Mutating a nanobody against a Bacillus PLAT domain-containing protein

The target was a PLAT domain-containing protein from Bacillus, possibly a single domain of it: MGYYVDFKTGTVKDSGTDATVTLVIQDEQNKPHRFEISDTNGNCFESGSYTSFSLHPANDLGNINTINVSHDNTGTNPGWYLEFVIIRKDGEYWSFPYSGWISQNTSLSISLEKFPLPLSSNTIIKEIPKPKEEGLS

The starting binder was a nanobody (VHH) of 118 residues: EVQLVESGGGLVQPGGSLRLSCTASGMKYIFFIMGWYRQAPGNQRELAATINFFDRTNYADSVKGRFTISRDKNTVYLQMNSLKPEDTAVYYCHLEEFPRGGGSDEYWGQGTQVTVSS

Backbone model:
Amino acid sequence: MGYYVDFKTGTVKDSGTDATVTLVIQDEQNKPHRFEISDTNGNCFESGSYTSFSLHPANDLGNINTINVSHDNTGTNPGWYLEFVIIRKDGEYWSFPYSGWISQNTSLSISLEKFPLPLSSNTIIKEIPKPKEEGLS
Amino acid sequence: EVQLVESGGGLVQPGGSLRLSCTASGMKYIFFIMGWYRQAPGNQRELAATINFFDRTNYADSVKGRFTISRDKNTVYLQMNSLKPEDTAVYYCHLEEFPRGGGSDEYWGQGTQVTVSS
């Protein structure tokens, strides 16, 4: 399957992690699918990074409402400030905001709920202002 | 194309206040992070504050409690209170957008000078 996951790491000092990250996606039938996210070349979760990984679930996951993100607290300064996660497939897109720490002092495992998009399209989605058009006549 | 227009810089006495604003035009995507970076002479550009699409904020330790970032649609504000000489810098508006196909696009304003001097 052509799934991708994007992680945005915070930009303040020490936001990044070298710990091993695990993603669990609950599929539409609430069955968990576990993915270990590792970087054979190092630092894919450096401060300020936006990184994408290919996911290869055996089956279509359907609508994704809940994920879990965790890390094994290894390495020096393993705490991780995660801004959000995005999962993408074939133009479909699920977003999971957090803006918080995943650390021994908070929690090493967090569950995130889908931000209600496109449900937020019925909210003023912080409307990108169209260029102001004068001359309506 | 995306353009960032900053305003609000100037000269202020220590302990004073300034409010910066930045309006982004031409944004294409609903997911974004906007913020302010600053660069003093001889230093690297450093983060001061960010706010994302979900209105969640983050601050550098050096400005916590004194600076407040906020947003109204595509305009971001930085309220700077209790200003110190150390806050003297060029302040740059920053936008990072996240397209549906993956990746991110970054944009910078031209900068506005903030000078804190007695």
């Amino acid at each position: 399957m052509g799934y991708y996951v994007d992680f945005k790491t915070g930009t303040v000092k020490d936001s990044g992690t070298d710990a091993t990250v695990t993603l669990v996606i609950q599929d539409e039938q609430n069955k968990p699918h576990r993915f270990e996210i590792s970087d054979t070349n190092g630092n894919c979760f450096e401060s300020g990074s936006y990184t994408s990984f290919s996911l290869h679930p055996a089956n279509d996951l359907g609508n994704i409402n809940t994920i879990n993100v965790s890390h094994d607290n290894t390495g020096t300064n393993p705490g991780w400030y995660l801004e959000f996660v995005i999962i993408r497939k074939d133009g479909e897109y699920w977003s999971f905001p957090y803006s918080g720490w995943i650390s021994q002092n908070t929690s090493l495992s967090i569950s995130l709920e889908k931000f209600p998009l496109p449900l937020s399209s019925n909210t003023i989605i912080k409307e990108i202002p169209k260029p102001k058009e004068e001359g309506l006549s | 194309e995306v353009q960032l227009v900053e305003s609000g810089g100037g000269l202020v006495q220590p302990g004073g206040s300034l409010r910066l604003s930045c309006t982004a035009s031409g944004m294409k995507y609903i997911f974004f992070i906007m913020g302010w970076y600053r660069q003093a002479p001889g230093n690297q550009r450093e983060l001061a504050a960010t706010i994302n699409f979900f209105d969640r904020t983050n601050y550098a330790d050096s400005v916590k409690g004194r600076f407040t970032i906020s947003r109204d649609k595509n305009t971001v504000y930085l309220q700077m209170n209790s200003l110190k000489p150390e806050d003297t810098a060029v302040y740059y508006c920053h936008l990072e957008e996240f397209p549906r196909g993956g990746g991110s696009d970054e944009y910078w304003g031209q900068g506005t000078q903030v000078t804190v001097s007695s």

The site lay across target strands carrying K8, Y50, F84, I86, Y93, S95, P97 and S99, with loop residues such as F115, I125 and I128 nearby. The binder met this largely hydrophobic surface with F31 in CDR1, F53 and F54 in CDR2, and F98 in CDR3, while its E96 formed a salt bridge with target K8. Numbering here is sequential along each chain and follows no antibody convention.

All structures and outcomes were predicted by computation, and none was checked by experiment. Each step mutated the best design so far, called the parent, and was compared with it.

Step 1 combined F54V in CDR2 with F98L in CDR3, and the variant's predicted binding was inferior to the parent's. Binder F54 had rested against target F84, P97 and F115, and binder F98 against target K8, Y50 and F84. The variant could not be placed reliably, so its contacts were unknown. Trading aromatic rings for smaller side chains may have left the surface around target F84 poorly covered, but neither mutation could be blamed alone.

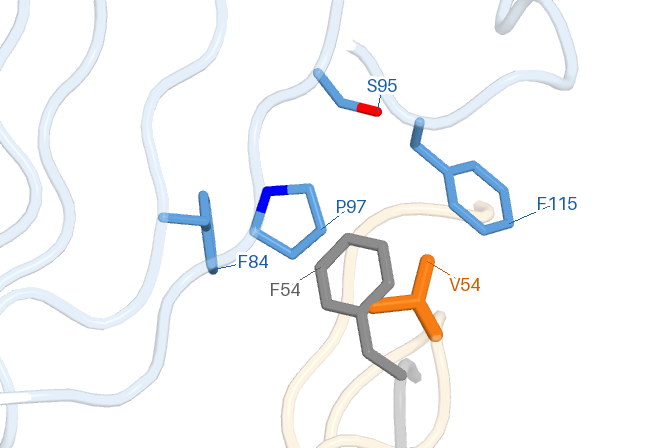
F54V, with the old side chain in gray, the new one in orange, and target F84, S95, P97 and F115 in blue. These views use one predicted model apiece and draw its polar contacts as dashes; a bond that most other predictions lack is treated as absent in the text.

Step 2 made F98W in CDR3, and predicted affinity stood below that of the parent. Phenylalanine had lain against target K8, Y50 and F84, whereas the tryptophan variant had no dependable binding arrangement. Being aromatic was evidently not enough, and the larger ring system may have fitted poorly among these neighbours.

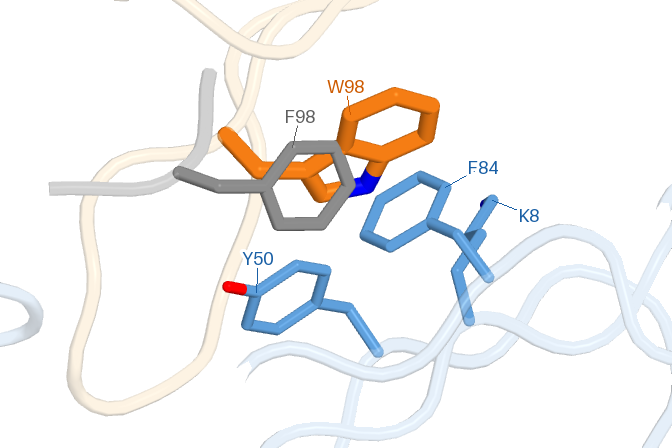
F98W beside target K8, Y50 and F84.

Step 3 introduced F31Y in CDR1, and modelled binding deteriorated versus the parent. Binder F31 had sat among target I86, Y93, S95 and L117, and the variant's placement was uncertain. Tyrosine adds only a hydroxyl, but burying that group in mostly nonpolar surroundings without a hydrogen-bond partner can be costly, which was a plausible explanation here.

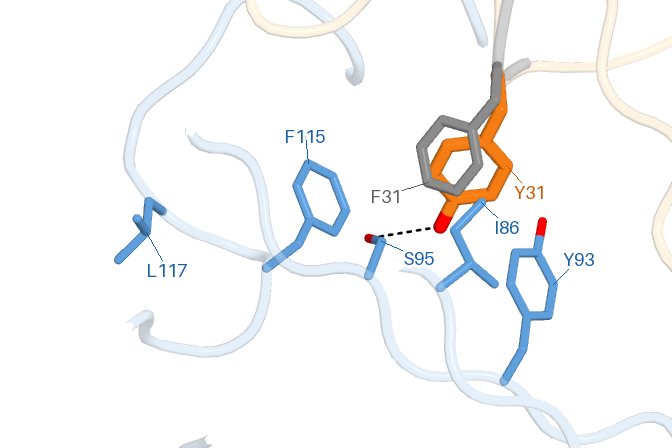
F31Y among target I86, Y93, S95, F115 and L117.

Step 4 put I30R into CDR1, and computed binding was about flat, so the parent stayed. The isoleucine had touched target I125, while the arginine found no lasting partner, and binder F31 lost its contact with target S95. Those contacts seemed to contribute little.

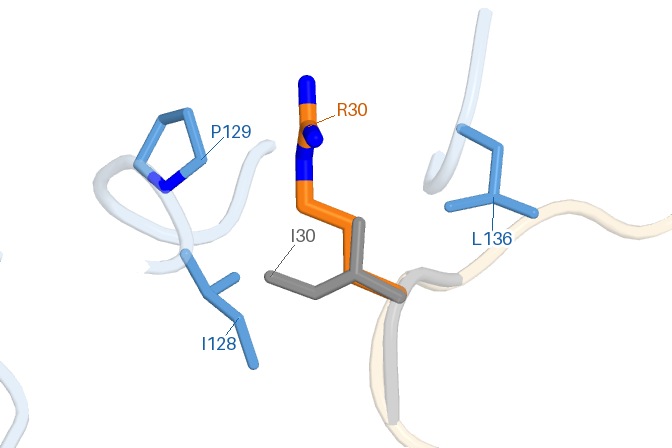
I30R near target I128, P129 and L136, with the old binder laid onto the new pose.

Step 5 paired F54L in CDR2 with F98L in CDR3, and set against the parent, predicted binding was far inferior. Once more the rings flanking target F84 were both removed, and no trustworthy complex emerged. Leucine kept the hydrophobic character, which suggested that ring size or shape mattered at one or both positions.

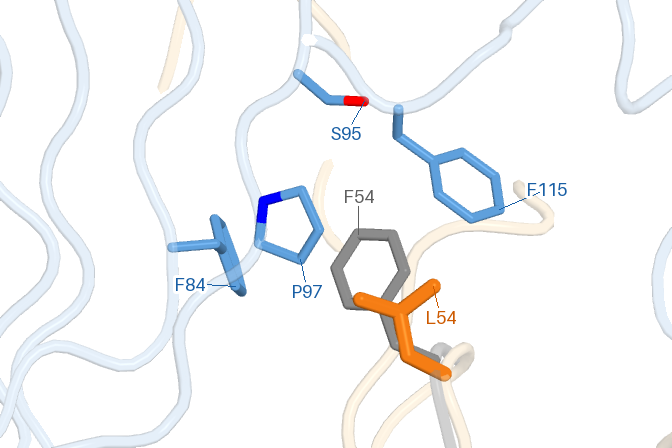
F54L near target F84, S95, P97 and F115, with the variant laid onto the earlier design's pose.

Step 6 made F54W and D55Y together in CDR2, and predicted affinity stood far above the parent's. Binder W54 kept the contacts with target F84, P97 and F115. Binder D55 had lacked a regular partner, but Y55 hydrogen-bonded to target E127 and leaned on K130. The binder shifted, and its I33 lost touch with target F84.

Tryptophan probably covered the hydrophobic patch more fully, while tyrosine replaced a negative charge with a side chain able to reach a glutamate and donate a hydrogen bond to it. The gain could not be divided between the two mutations. Both were carried forward in the new parent.

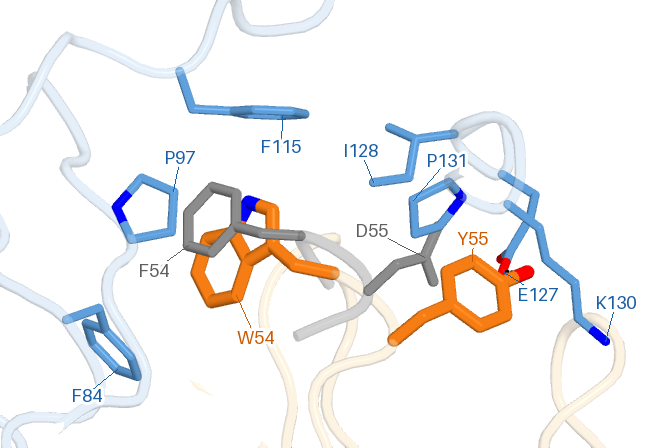
F54W and D55Y with target F84, P97, F115, E127, I128, K130 and P131.

Step 7 introduced Y29R in CDR1, and modelled binding improved over the parent. Neither side chain made a persistent contact with the target, but the binder shifted. Its I30 reached target Y93, its W54 reached target S95, and its N58 hydrogen-bonded to target Y81. Hydrogen bonds from binder N52 to target S99 and from the binder G101 backbone to target R88 were lost, as was the contact of binder R100 with target Y93. The effect appeared indirect, and the contacts did not clearly explain it. Y29R was kept.

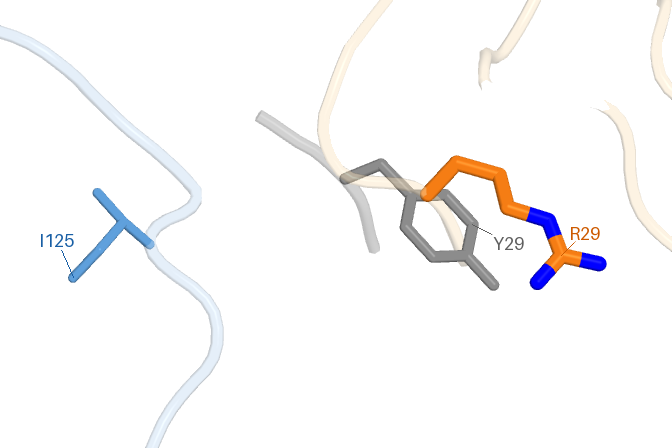
Y29R shown with target I125.

Step 8 put N58T into CDR2, and computed binding went up relative to the parent. Threonine retained the asparagine's hydrogen bonds to target Y81 and E83 and its packing against Y81, while giving up V12. Elsewhere, binder I33 met target E83, framework Y37 hydrogen-bonded to target T11, and binder N52 regained its bond to target S99. Binder I30 and P99 no longer lay against target Y93, and P99 also left target R88. The compact, branched threonine may have held the same polar partners while letting its neighbours settle better. This variant became the parent.

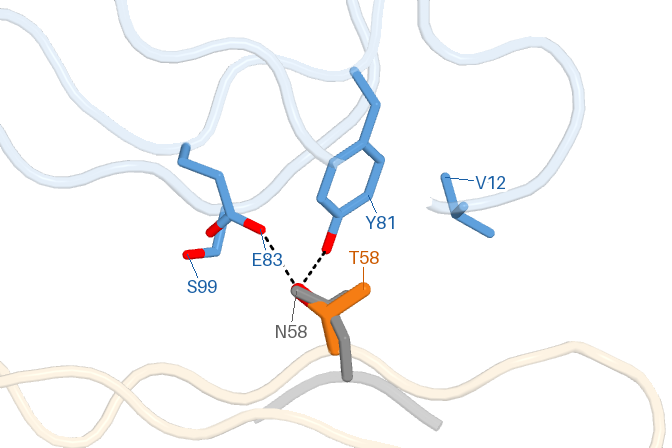
N58T beside target V12, Y81, E83 and S99.

Step 9 combined R100K and G101A in CDR3, and the variant's predicted binding was practically indistinguishable from the parent's. Binder R100 had lain against target Y93, to which the G101 backbone was hydrogen-bonded. The lysine went to target Y50 instead, and the alanine made no lasting contact. Binder W54 gained a hydrogen bond to target S95 and lost touch with I86. These exchanges seemed to balance, and neither mutation was kept.

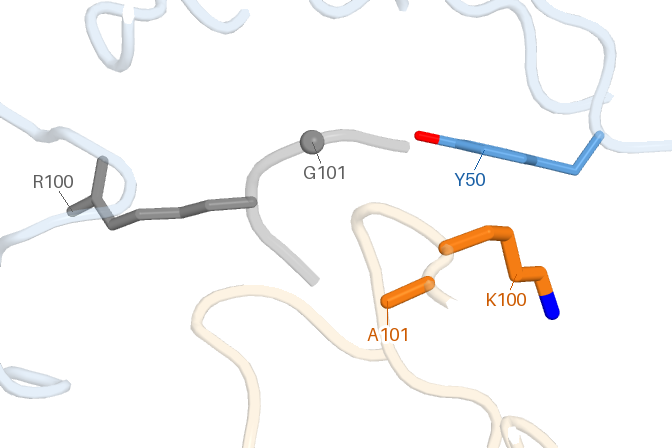
R100K and G101A near target Y50, with the old binder laid onto the new pose.

Step 10 made R100W in CDR3, and predicted affinity stood about level with the parent's. Tryptophan kept target Y93 and extended to loop residues L119, S120 and S121. Binder F53 also reached target L117, and binder W54 hydrogen-bonded to target S95. The wider footprint brought no clear benefit, perhaps because a serine-containing loop offered little hydrophobic surface to bury. The parent was retained.

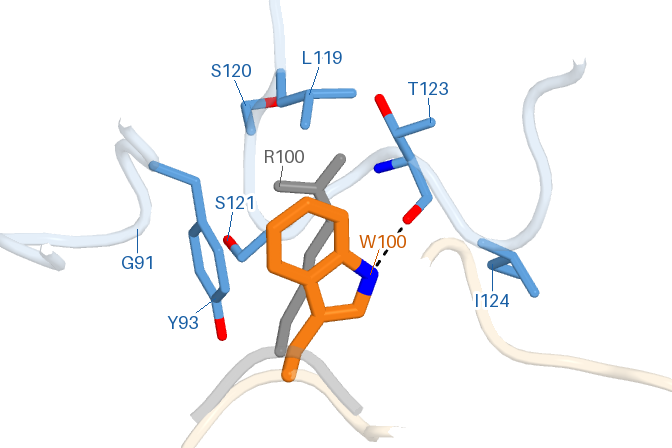
R100W with target Y93, L119, S120, S121 and neighbouring residues.

Step 11 introduced N52Q and Y55W in CDR2, and modelled binding deteriorated sharply versus the parent. Binder N52 had hydrogen-bonded to target S99, while Y55 had bonded to target E127 and lain along I128, K130 and P131. The variant had no reliable placement. Glutamine is longer than asparagine, and tryptophan is bulkier than tyrosine and lacks its hydroxyl, so either could have spoiled the fit.

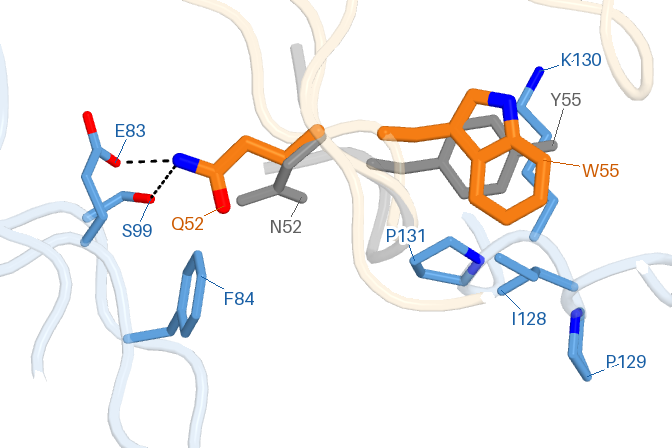
N52Q and Y55W with target E83, F84, S99, I128, P129, K130 and P131.

Step 12 put Y59I into CDR2, and computed binding was essentially flat. The tyrosine had only grazed target V12, and the isoleucine had no regular partner. Binder W54 gained a hydrogen bond to target S95, while binder R56 lost contact with target S99. Position 59 appeared peripheral, and the mutation was left behind.

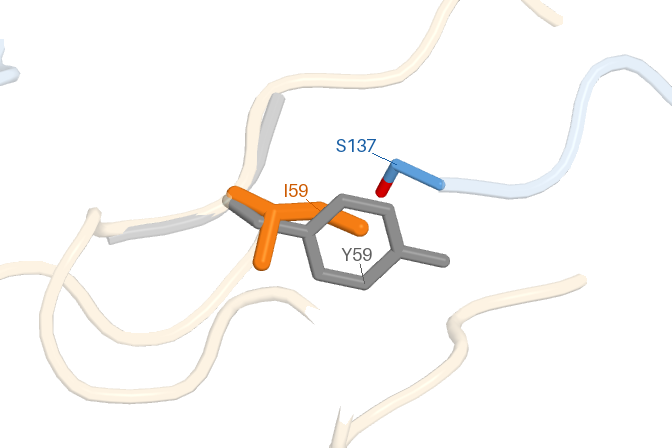
Y59I shown with target S137.

Step 13 made W54S in CDR2, and set against the parent, predicted binding was about the same. Tryptophan had spanned target F84, I86, S95, P97 and F115, of which serine kept only P97 and F115. The binder shifted, however, and its F53 moved onto target F84, S95 and F115. Binder N52 lost its bond to target S99, and Y55 lost target E127 and I128. The neighbouring phenylalanine probably stood in for the missing ring, so a neutral outcome concealed a substantial rearrangement. The parent kept W54.

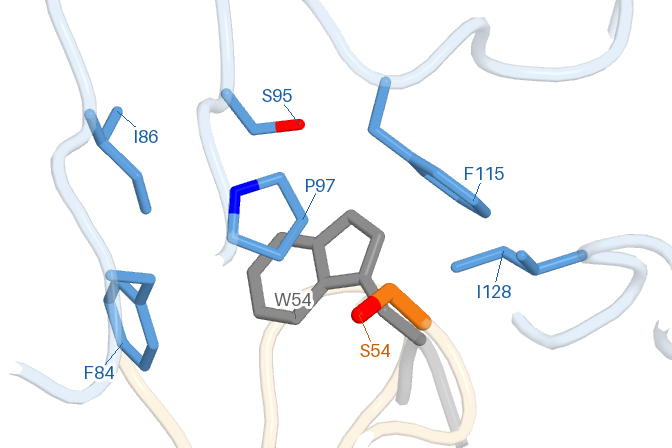
W54S among target F84, I86, S95, P97, F115 and I128.

Step 14 made F53A in CDR2, and predicted affinity stayed roughly level with the parent's. Phenylalanine had rested on target I125 and I128, while alanine just brushed I128. Binder I30 and W54 both reached target I128, and binder R56 settled against target Y98, which may have compensated. Binder Y55 lost target E127 and I128, and framework R71 lost its salt bridge to E127, suggesting that the links to this glutamate were replaceable. The parent was unchanged.

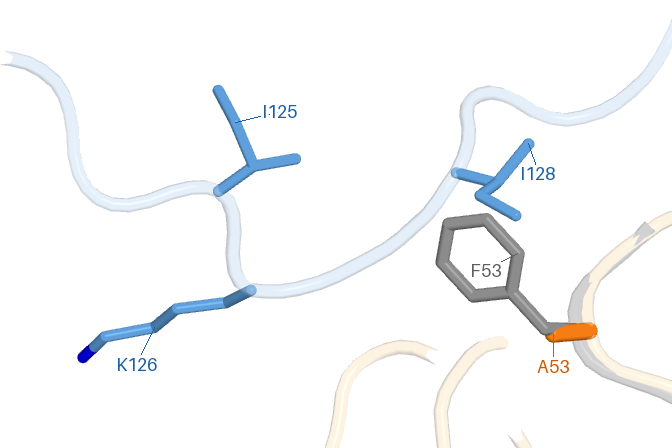
F53A beside target I125, K126 and I128.

Step 15 introduced F53W at the same position, and modelled binding deteriorated greatly versus the parent. The side chain left target I125 and I128 for P97 and F115, the patch used by binder W54. Binder I33 lost target F84, and the hydrogen bonds from binder Y37 to target T11 and from binder Y55 to target E127 disappeared. Adjacent tryptophans may have competed for one surface, which would explain why added bulk was tolerated less well than alanine.

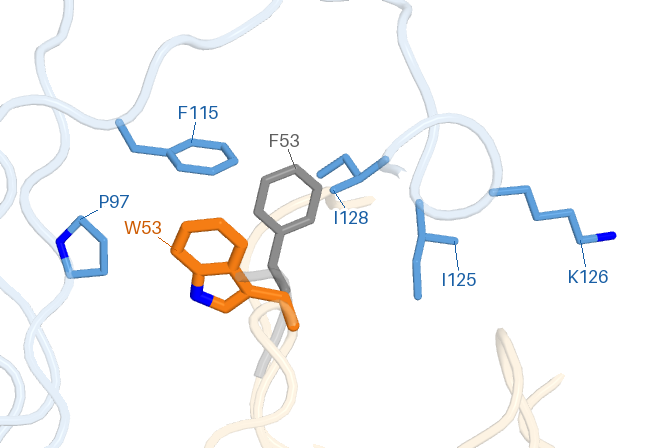
F53W with target P97, F115, I125, K126 and I128.

Step 16 put T50Y into CDR2, and computed binding was about flat against the parent. Threonine had scarcely reached target E83, whereas tyrosine lay against it and hydrogen-bonded to both E83 and the target T11 backbone. Binder F53 and R56 gained target L117 and Y98, respectively. However, binder T58 and I33 lost their links to E83, and binder F31 lost target Y93. The tyrosine seemed largely to replace existing interactions, and it was not kept.

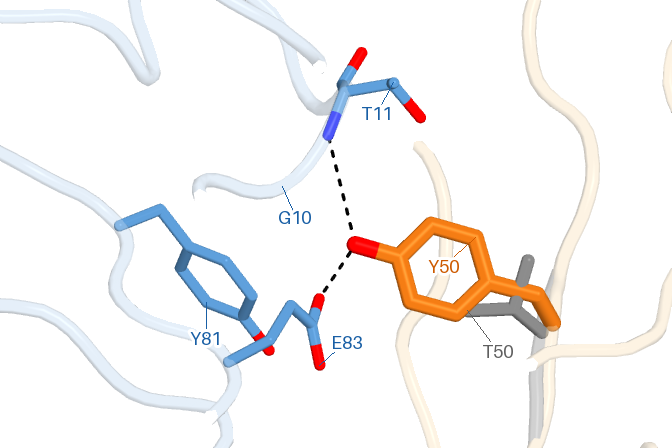
T50Y beside target G10, T11, Y81 and E83.

Step 17 made W54I in CDR2, and the variant's predicted binding was far inferior to the parent's. Like serine, isoleucine kept only target P97 and F115. The binder shifted, with its N52, F53 and T58 gaining target E83, P97 and V12, respectively, while its I33, Y37 and Y55 lost links to target F84, T11 and I128. This time binder F53 did not take over target F84 and S95, so the missing ring probably went uncompensated.

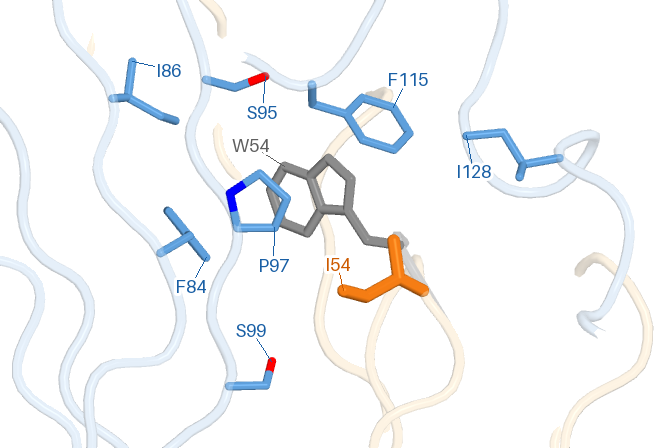
W54I among target F84, I86, S95, P97, S99, F115 and I128.

Step 18 made W54V, and predicted affinity stood far below the parent's. Valine also held only target P97 and F115. Binder Y55 lost target I128, the binder G101 backbone lost its hydrogen bond to target Y93, and no neighbour filled the gap. Valine and isoleucine both branch close to the backbone, and they may have been too small to replace tryptophan yet too restrictive to permit the rearrangement seen with serine.

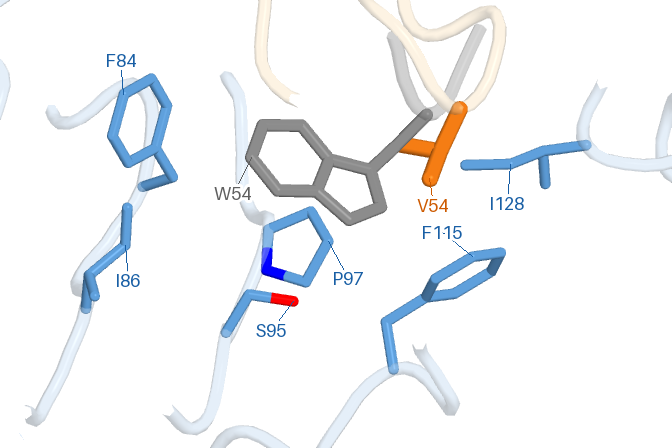
W54V among target F84, I86, S95, P97, F115 and I128.

The best design overall was the parent established in step 8, carrying Y29R, F54W, D55Y and N58T: EVQLVESGGGLVQPGGSLRLSCTASGMKRIFFIMGWYRQAPGNQRELAATINFWYRTTYADSVKGRFTISRDKNTVYLQMNSLKPEDTAVYYCHLEEFPRGGGSDEYWGQGTQVTVSS

Its predicted binding was far better than that of the starting nanobody, and its interface was modelled with confidence.

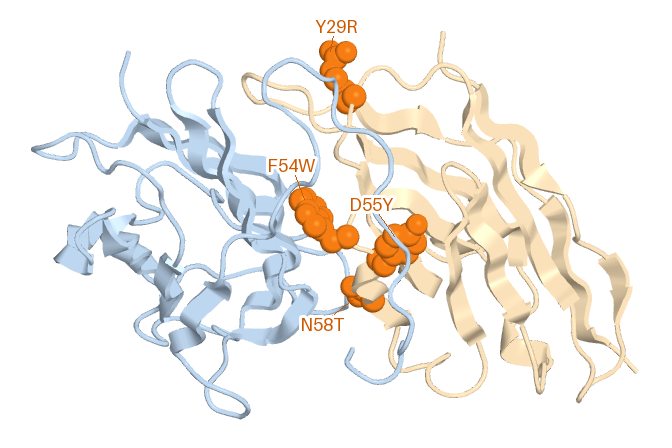
The whole final complex, with the target in pale blue, the binder in pale orange, and side chains that differ from the start as orange spheres.

The predictions favored a binder that laid aromatic rings across the target's strands: phenylalanine at 31 against target I86 and Y93, tryptophan at 54 over target F84, P97 and F115, and phenylalanine at 98 against target K8, Y50 and F84. Together with W54, they favored tyrosine at 55 along the target loop from E127 to P131. They also favored a small polar threonine at 58 facing target Y81 and E83, and, for unclear reasons, arginine at 29. Polar links from binder Y37, N52 and E96 to target T11, S99 and K8 supported this arrangement, although none of those residues was mutated alone.

Binder positions 30, 50, 59, 100 and 101 tolerated the substitutions tried, but extra contacts there brought no clear predicted gain. The predictions disfavored tyrosine at 31, tryptophan at 53 or 98, isoleucine or valine at 54, aliphatic replacements of 54 and 98 together, and N52Q combined with Y55W. They accepted a small residue at 53 or 54 when neighbouring side chains took over part of the vacated surface.